Target, a carbohydrate kinase PfkB domain-containing protein from Panpulmonata (possibly a single domain of it): MMFCGGAKDKDDQNVKPQKHVLCIGMACVDFVNIVKEFPLEDSDQRIQDYYWQRGGNASNNCTVLSLLSVPCEFMGVLGTEGVEASWILKDFESFNINTEHCVIKDVHCPVGTIILNMTNGTRTILFFPRDRPEMLYEDFQLKFKKDFSAYSWIHFEVSRSHFARTIMKSSLNQLI

Starting binder, a nanobody of 112 residues: EVQLVESGGGLVQAGGSLRLSCVASGIIRIRYARAWYRQPPGNERDWVATIASSNEVYADSVKGRFTVSRDNAKNTLYLQMNSLEPEDTATYYCWDFRAIIWGQGTLVTVSS

In silico complex, binder last:
Amino acid sequence: MMFCGGAKDKDDQNVKPQKHVLCIGMACVDFVNIVKEFPLEDSDQRIQDYYWQRGGNASNNCTVLSLLSVPCEFMGVLGTEGVEASWILKDFESFNINTEHCVIKDVHCPVGTIILNMTNGTRTILFFPRDRPEMLYEDFQLKFKKDFSAYSWIHFEVSRSHFARTIMKSSLNQLI
Amino acid sequence: EVQLVESGGGLVQAGGSLRLSCVASGIIRIRYARAWYRQPPGNERDWVATIASSNEVYADSVKGRFTVSRDNAKNTLYLQMNSLEPEDTATYYCWDFRAIIWGQGTLVTVSS
């Protein structure tokens, strides 16, 4: 009977929501095309299946966390231009991913055209970043004011190394 | 570590059935299309079936006999193989388009 039998007695005084994992990086829309064979240049063919999928490394990490029932938040620059912008927000909502600290700008989101070739098991990616700027450290500061108490973990997308180094250096020395 | 592990292969007579499983381990979760491939003895790897967001897609040689499915809660991909023919004899592999990895394979031998 040594198994944490008093856990329910202590829960009444510690009513805190579960902390979130914060993922900082890029989100894009992937246009995925399923083909049996890679298309010939200058050809016209029908594809086997087609779907939109939210992409980006940090964005994908949030999707995985949500599927594992881990509360998470995505932070990055989100655009307002085009149907892709509203689609991304709806997709985040469908996975219960918080986006309240995203930096909103009048730009387009990045897009990927993806060809999945069934014959070879390969993927081809045509990626276009469009006019989405990288998030600045100042944008990050304005959203949080150095209060990270809501988060159990903060993940930075590696492809933004200068930004990530600035944040990591600050958190070691000054973010608490 | 990240792995795909196939199972369910074996020896079966022509006309029989088998169900293959592919369990993903580690942090891989099904978000991109996942597929079955097979490699007949002494030949190249051939595509068998793919499951994506809404559709299942099959190679012509297996259409109507094989069914691909998935159980996201178990992170498992299945291949139900019915009306097996000797030409279906191969090592069957699982493939994940996001992680770009293969499983180790499971041998299916169809006799007669």
């Amino acid at each position: 009977m040594m198994f944490c039998g008093g856990a329910k007695d202590k829960d009444d005084q510690n009513v805190k929501p579960q902390k979130h994992v914060l993922c900082i990086g890029m989100a894009c829309v992937d246009f995925v095309n399923i083909v049996k064979e890679f298309p010939l240049e200058d050809s016209d063919q029908r594809i086997q299946d087609y779907y939109w999928q939210r992409g980006g490394n940090a964005s994908n990490n949030c999707t995985v966390l949500s599927l594992l029932s881990v509360p998470c938040e995505f932070m990055g620059v989100l655009g307002t231009e085009g149907v892709e912008a509203s689609w991304i927000l709806k997709d985040f909502e469908s996975f219960n991913i918080n986006t309240e600290h995203c930096v909103i700008k009048d730009v387009h989101c990045p897009v990927g055209t993806i060809i999945l070739n069934m014959t070879n098991g390969t993927r081809t990616i045509l990626f276009f970043p469009r006019d989405r700027p990288e998030m600045l450290y100042e944008d990050f500061q304005l959203k949080f004011k150095k209060d990270f108490s809501a988060y159990s973990w903060i993940h930075f997308e590696v492809s933004r190394s200068h930004f990530a180094r600035t944040i990591m250096k600050s958190s070691l020395n000054q973010l608490i | 570590e990240v792995q795909l592990v196939e199972s369910g292969g074996g020896l079966v007579q022509a006309g029989g059935s088998l169900r293959l499983s592919c369990v993903a381990s580690g942090i891989i979760r099904i978000r991109y299309a996942r597929a079955w491939y097979r490699q007949p003895p002494g030949n190249e790897r051939d595509w068998v079936a793919t499951i994506a967001s809404s559709n299942e897609v099959y190679a012509d040689s297996v259409k109507g006999r094989f069914t691909v499915s998935r159980d996201n809660a178990k992170n498992t991909l299945y291949l139900q193989m019915n009306s097996l023919e000797p030409e279906d004899t191969a090592t069957y592999y699982c493939w994940d388009f996001r992680a770009i990895i293969w499983g180790q394979g499971t041998l299916v031998t169809v006799s007669s």

The site spans target strands carrying Ile34, Gln48, Asp49, Tyr51, Gln53 and Leu116, with helices nearby. A loop at target residues 118–120 leads into a strand bearing Gly121 and Arg123. The nanobody meets this surface with its three CDR loops and some framework. Numbering is sequential along each chain, not by an antibody scheme. Every structure and outcome here comes from computation, with no affinity measured. Mutations are always in the binder, and each trial is compared with the running best, initially the starting design.

Q: Phe97, in CDR3, packs against the target's Leu116, Met118 and Gly121. What does p.Phe97Leu do?

A: Predicted affinity decreases sharply, and no reliable pose emerges. Leucine is also hydrophobic, so the patch probably needs the ring's breadth or flat shape.

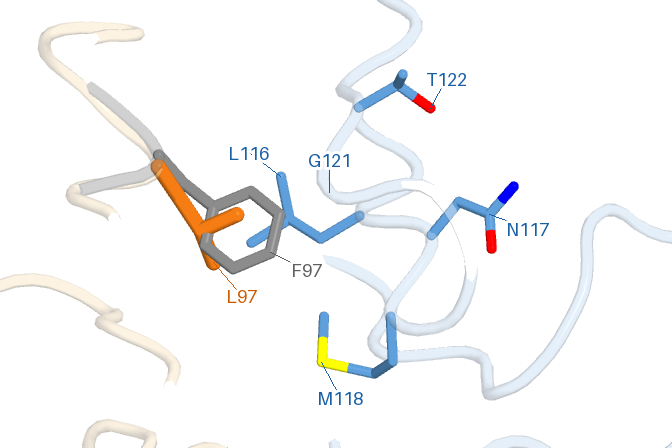
Close-up of p.Phe97Leu near target Leu116, Met118 and Gly121, with the old side chain gray, the new one orange and target residues blue. The close-ups each come from a single predicted structure, whose polar contacts are dashed; a bond that most other predictions lack is treated as absent in the text.

Q: How does p.Phe97Thr fare in place of the same ring?

A: It is computed to be strongly unfavorable, again leaving the binding mode uncertain. Small, partly polar threonine likely covers too little of the patch.

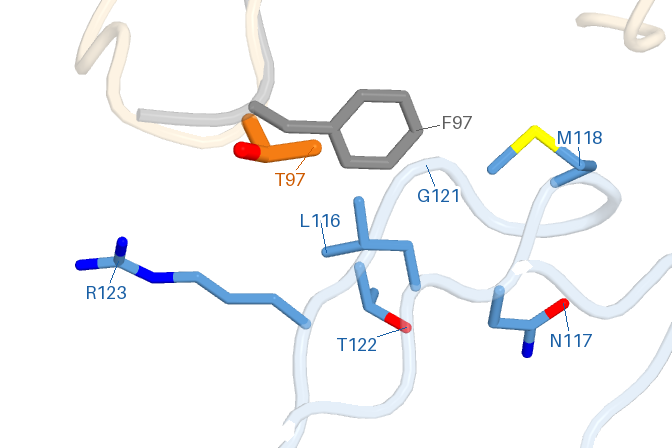
Close-up of p.Phe97Thr near target Leu116, Met118 and Gly121.

Q: Tyr32, in CDR1, rests on the target's Gln53. What happens with p.Tyr32Asn?

A: Predicted affinity holds about level, and the starting design stays. Asparagine only grazes Gln53, suggesting that the ring contributes little in this pose.

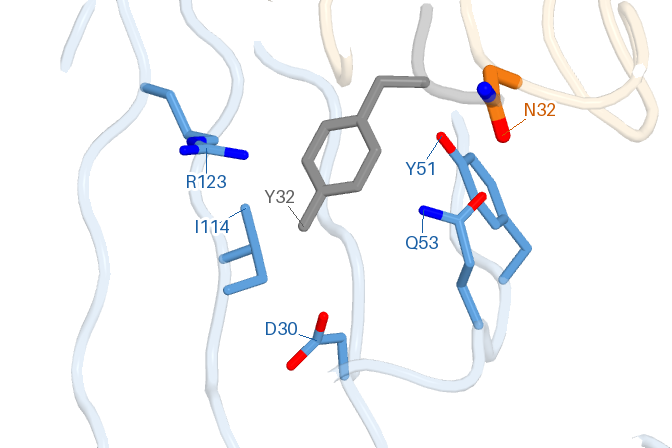
Close-up of p.Tyr32Asn near target Asp30, Tyr51 and Gln53.

Q: Val57, in CDR2, sits against the target's Gln48. What about p.Val57Ser?

A: Predicted affinity decreases steeply, with no dependable pose. Valine may supply nonpolar packing or local rigidity that serine cannot.

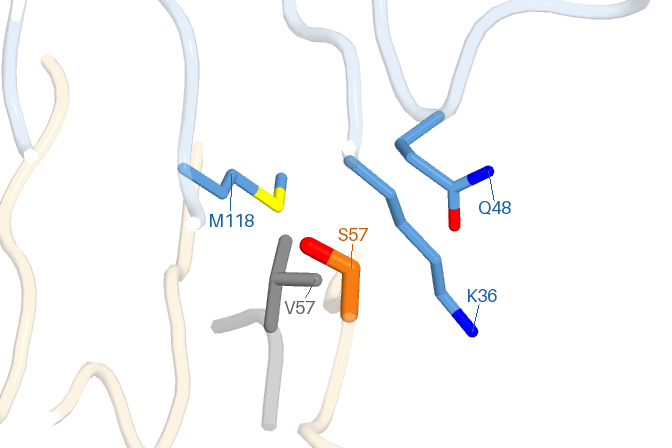
Close-up of p.Val57Ser near target Lys36, Gln48 and Met118.

Q: What comes of combining p.Arg34Met, p.Ser53Arg and p.Asn55Arg? In CDR1, Arg34 has no lasting target contact. In CDR2, Ser53 packs on the target's Tyr51, while Asn55 hydrogen-bonds to its Asp49 and Gln48 backbone.

A: Predicted affinity increases, and this becomes the running best. Arg53 keeps the Tyr51 packing and adds a hydrogen bond to the target's Trp52 backbone. Arg55 retains the Gln48 bond and packs on Gln48 and Asp49, though the Asp49 hydrogen bonds go. Met34 makes no steady contact. Arginine's reach may suit these exposed strands, but no single mutation can take the credit.

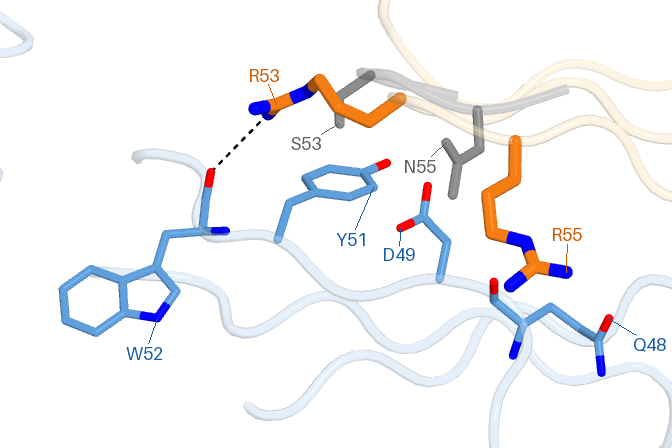
Close-up of p.Ser53Arg and p.Asn55Arg near target Gln48, Asp49, Tyr51 and Trp52.

Q: Ile28, in CDR1, makes no persistent target contact. What is the effect of p.Ile28Gly?

A: Predicted affinity is essentially unchanged, so the mutation is not kept. Glycine makes no steady contact either, and there was presumably little to lose.

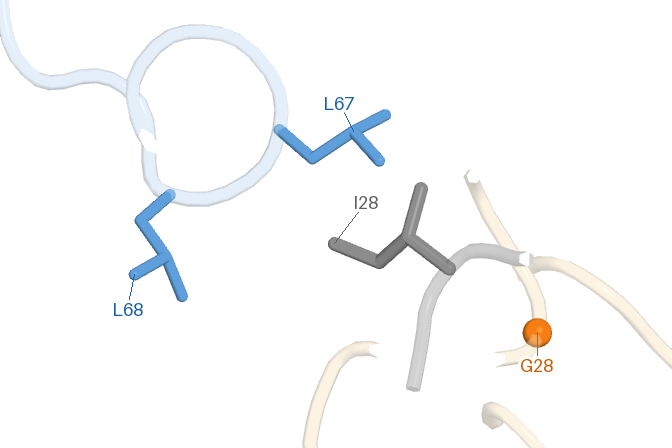
Close-up of p.Ile28Gly near target Leu67 and Leu68.

Q: Phe97 now lies on the target's Leu116, Asn117 and Gly121. What does p.Phe97Thr do in this background?

A: Once more it is computed to be highly unfavorable, with no trustworthy pose. The new arginines apparently cannot make up for the missing ring.

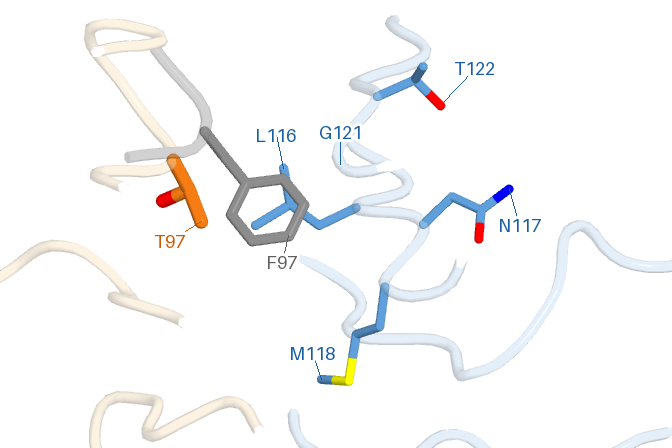
Close-up of p.Phe97Thr near target Leu116, Asn117 and Gly121.

Q: Ile30, in CDR1, has no steady partner on the target. What follows from p.Ile30Tyr?

A: The mutation is computed to be favorable and joins the running best. Tyr30 packs on the target's Gln53 and helical Asn60 and Thr63. It hydrogen-bonds to Asn60 and the Arg54 backbone, while its own backbone bonds to Gln53. A long ring with a polar tip seems well suited to bridging strand and helix.

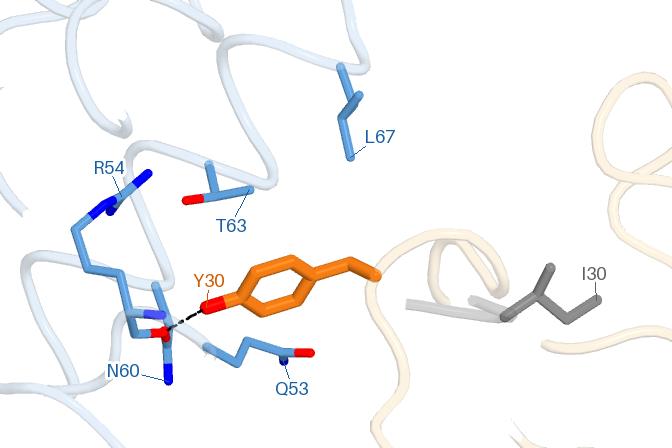
Close-up of p.Ile30Tyr near target Gln53, Arg54, Asn60 and Thr63.

Q: How do p.Tyr30Ile, p.Ala33Pro and p.Val57Thr fare together? Tyr30 makes the bridge just described, Ala33 in CDR1 brushes the target's Ile34, Tyr51 and Leu116, and Val57 now packs on its Met118.

A: Predicted affinity decreases greatly, and the pose becomes uncertain. Losing the tyrosine plausibly contributes, but proline could also distort CDR1, and threonine puts a hydroxyl beside methionine. Their effects cannot be separated.

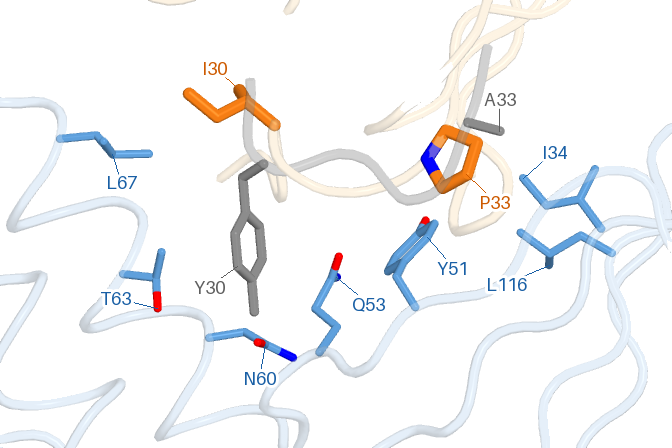
Close-up of p.Tyr30Ile and p.Ala33Pro near target Ile34, Tyr51, Gln53 and Asn60.

Q: Arg98, in CDR3, packs against the target's Arg123, bringing like charges together. What does p.Arg98Gln do?

A: Predicted affinity hardly moves, and Arg98 stays. Glutamine only skims Arg123, so relief from repulsion may be offset by lost packing.

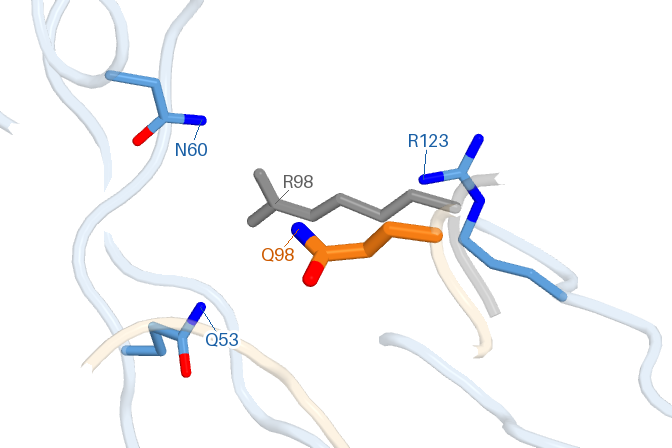
Close-up of p.Arg98Gln near target Gln53, Asn60 and Arg123.

Q: The binder's Arg53 packs on target Tyr51, bonds to the Trp52 backbone and uses its own backbone to bond to Asp49. What happens with p.Arg53Asn?

A: It is computed to be unfavorable. Asn53 keeps the Tyr51 packing but none of the hydrogen bonds, probably because it lacks arginine's reach.

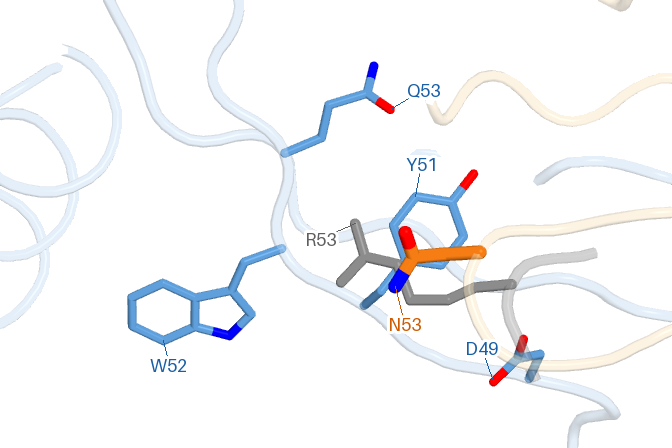
Close-up of p.Arg53Asn near target Asp49, Tyr51 and Trp52.

Q: Trp95, in CDR3, packs on the target's Gly121 and hydrogen-bonds to its backbone. How does p.Trp95Phe fare?

A: Predicted affinity increases, giving a new running best. Phe95 keeps the packing without the bond. Binder Phe97 and Ile100 gain contact with target Thr122, and the Arg98 backbone bonds to target Arg123, although binder Arg53 loses its bonds to Asp49 and Trp52. The smaller ring may let CDR3 settle more closely along the strand.

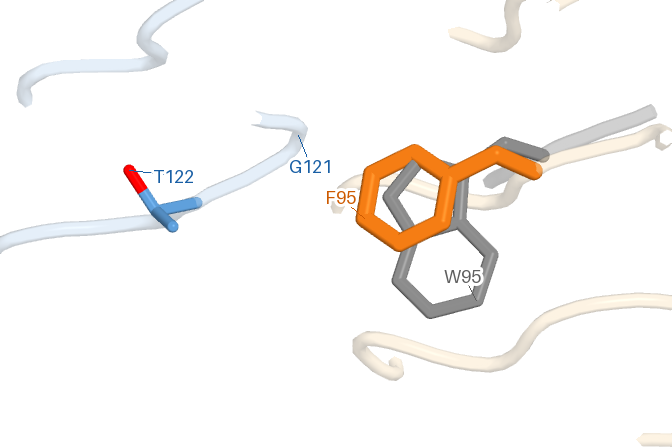
Close-up of p.Trp95Phe near target Gly121 and Thr122.

Q: The binder's Arg53 now packs on target Tyr51 and hydrogen-bonds to target Gln53. What about p.Arg53Met?

A: A large decrease in predicted affinity follows. Methionine preserves the packing but loses the bond, and binder Tyr30 lets go of target Asn60. Taken with the asparagine result, this suggests a need for both length and a polar tip.

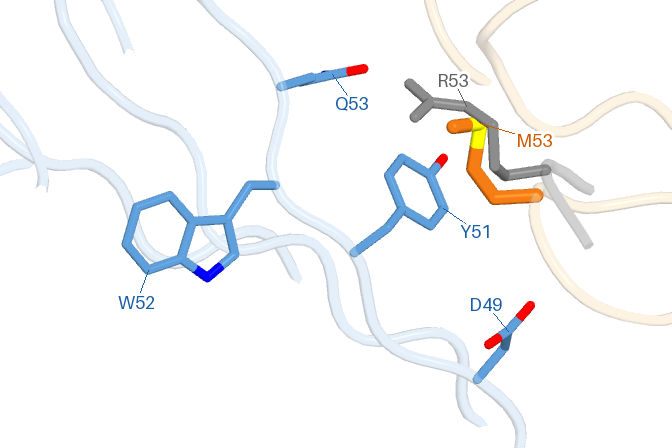
Close-up of p.Arg53Met near target Tyr51, Trp52 and Gln53.

Q: In the running best, binder Tyr32 packs among the target's Asp30, Val32, Gln53, Ile114, Leu116 and Arg123. It hydrogen-bonds to Asp30 and, through its backbone, to Tyr51. What does p.Tyr32Met do?

A: It is computed to be very unfavorable. Methionine makes only glancing contact with Gln53, and binder Tyr30 loses its bonds to Gln53 and Asn60. Asparagine was tolerated when Tyr32 touched little, so the position's importance appears to depend on the surrounding design.

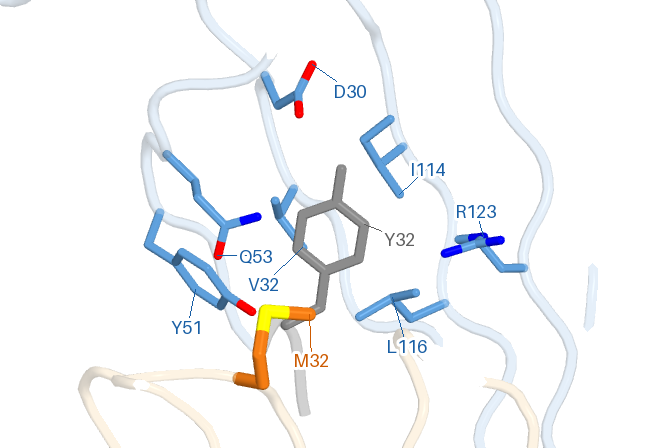
Close-up of p.Tyr32Met near target Asp30, Val32, Gln53, Ile114 and Leu116.

Q: And p.Tyr32Leu, replacing the same ring and hydroxyl?

A: Predicted affinity decreases markedly. Leu32 holds no steady contact, and binder Ile27 loses its packing on target Leu67 and Leu68. Hydrophobicity alone seems insufficient for this partly polar pocket.

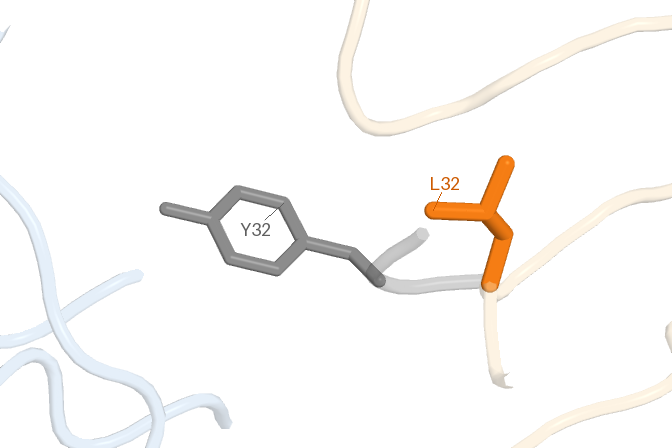
Close-up of p.Tyr32Leu, with no target residue near enough to be drawn.

Q: Arg98 now forms a salt bridge with the target's Asp30, alongside its backbone bond to Arg123. What is the effect of p.Arg98Leu?

A: The mutation is computed to be strongly unfavorable. The backbone bond survives, but the salt bridge and some CDR1 contacts disappear. The charge probably matters now that it has a partner, which it lacked when glutamine was tolerated.

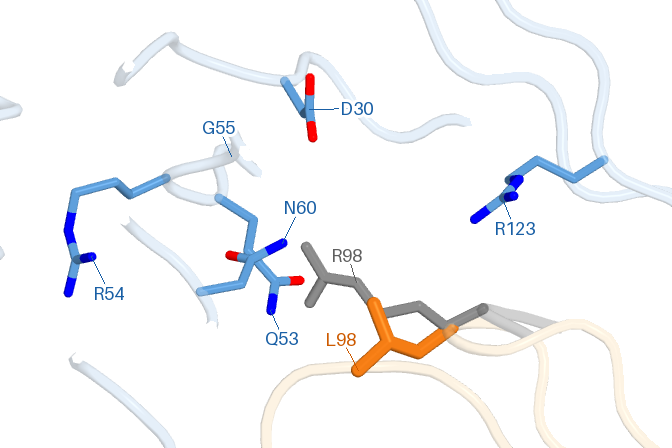
Close-up of p.Arg98Leu near target Asp30 and Arg123.

Q: What happens with p.Tyr30Arg, p.Phe95Trp and p.Arg98Gln together? Binder Tyr30 links target Gln53 to Asn60 and Thr63, binder Phe95 covers target Gly121, and Arg98 pairs with target Asp30.

A: Predicted affinity decreases substantially. Arg30 gains a salt bridge with target Asp91 but loses Asn60 and approaches the like charge of target Arg54. Trp95 regains its bond to Gly121, while Gln98 cannot keep the Asp30 salt bridge. Any of the three mutations could contribute.

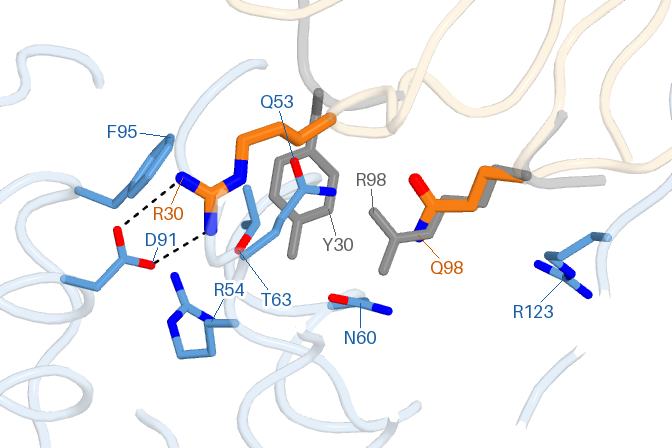
Close-up of p.Tyr30Arg and p.Arg98Gln near target Arg54, Asn60, Asp91 and Arg123.

Q: Phe97 packs on the target's Leu116, Asn117, Gly121 and Thr122. How does p.Phe97Tyr fare?

A: Predicted affinity decreases sharply. Tyr97 touches Leu116 and Met118 but leaves the other partners, and binder Tyr30 loses its bonds to Gln53 and Asn60. The added hydroxyl may not fit this snug spot, displacing the ring.

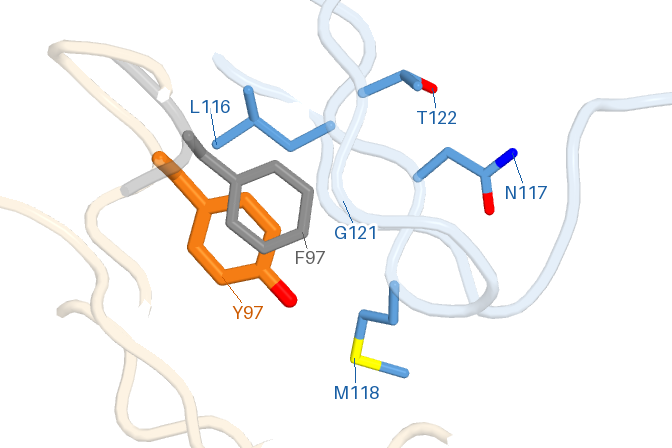
Close-up of p.Phe97Tyr near target Leu116, Asn117, Met118, Gly121 and Thr122.

The best design overall carries p.Ile30Tyr, p.Arg34Met, p.Ser53Arg, p.Asn55Arg and p.Trp95Phe. Its interface is modelled with confidence, and its predicted affinity is far above that of the start.

Final sequence: EVQLVESGGGLVQAGGSLRLSCVASGIIRYRYAMAWYRQPPGNERDWVATIARSREVYADSVKGRFTVSRDNAKNTLYLQMNSLEPEDTATYYCFDFRAIIWGQGTLVTVSS

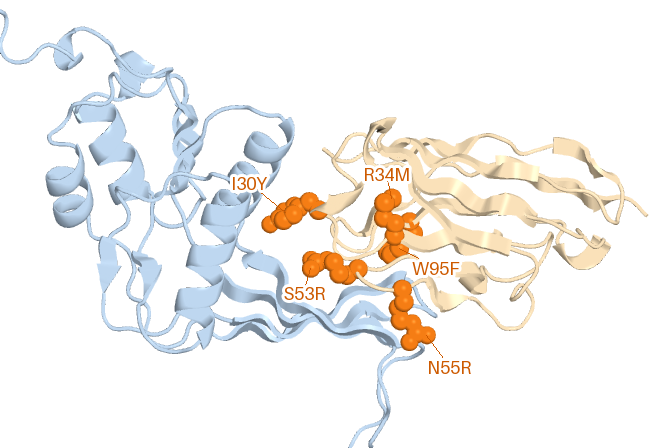
The whole final complex, with the target pale blue, the binder pale orange and side chains that differ from the start shown as orange spheres.

The predictions favor a binder built around well-fitted aromatic rings. Tyr30 links the target's Gln53 strand to the Asn60 helix, and Tyr32 fills the mixed pocket by target Asp30. In CDR3, phenylalanine is preferred over tryptophan at 95 and over every replacement tried at 97, against the target's Leu116 and Gly121.

Around these rings, the predictions favor arginine at binder position 53, packing on target Tyr51 while offering a hydrogen bond, and at 98, pairing with target Asp30. Val57 joins framework Trp47 and CDR2 Thr50 against target Met118, whose backbone bonds to framework Tyr37. Met34 and Arg55 are carried along without separate evidence of their value.

The changes to avoid, by these predictions, are shrinking Phe97 or adding a hydroxyl to it, putting serine at 57, shortening Arg53, and swapping Tyr32, Arg53 or Arg98 for purely hydrophobic side chains. A position that looks dispensable in one design deserves another look once its neighbors change.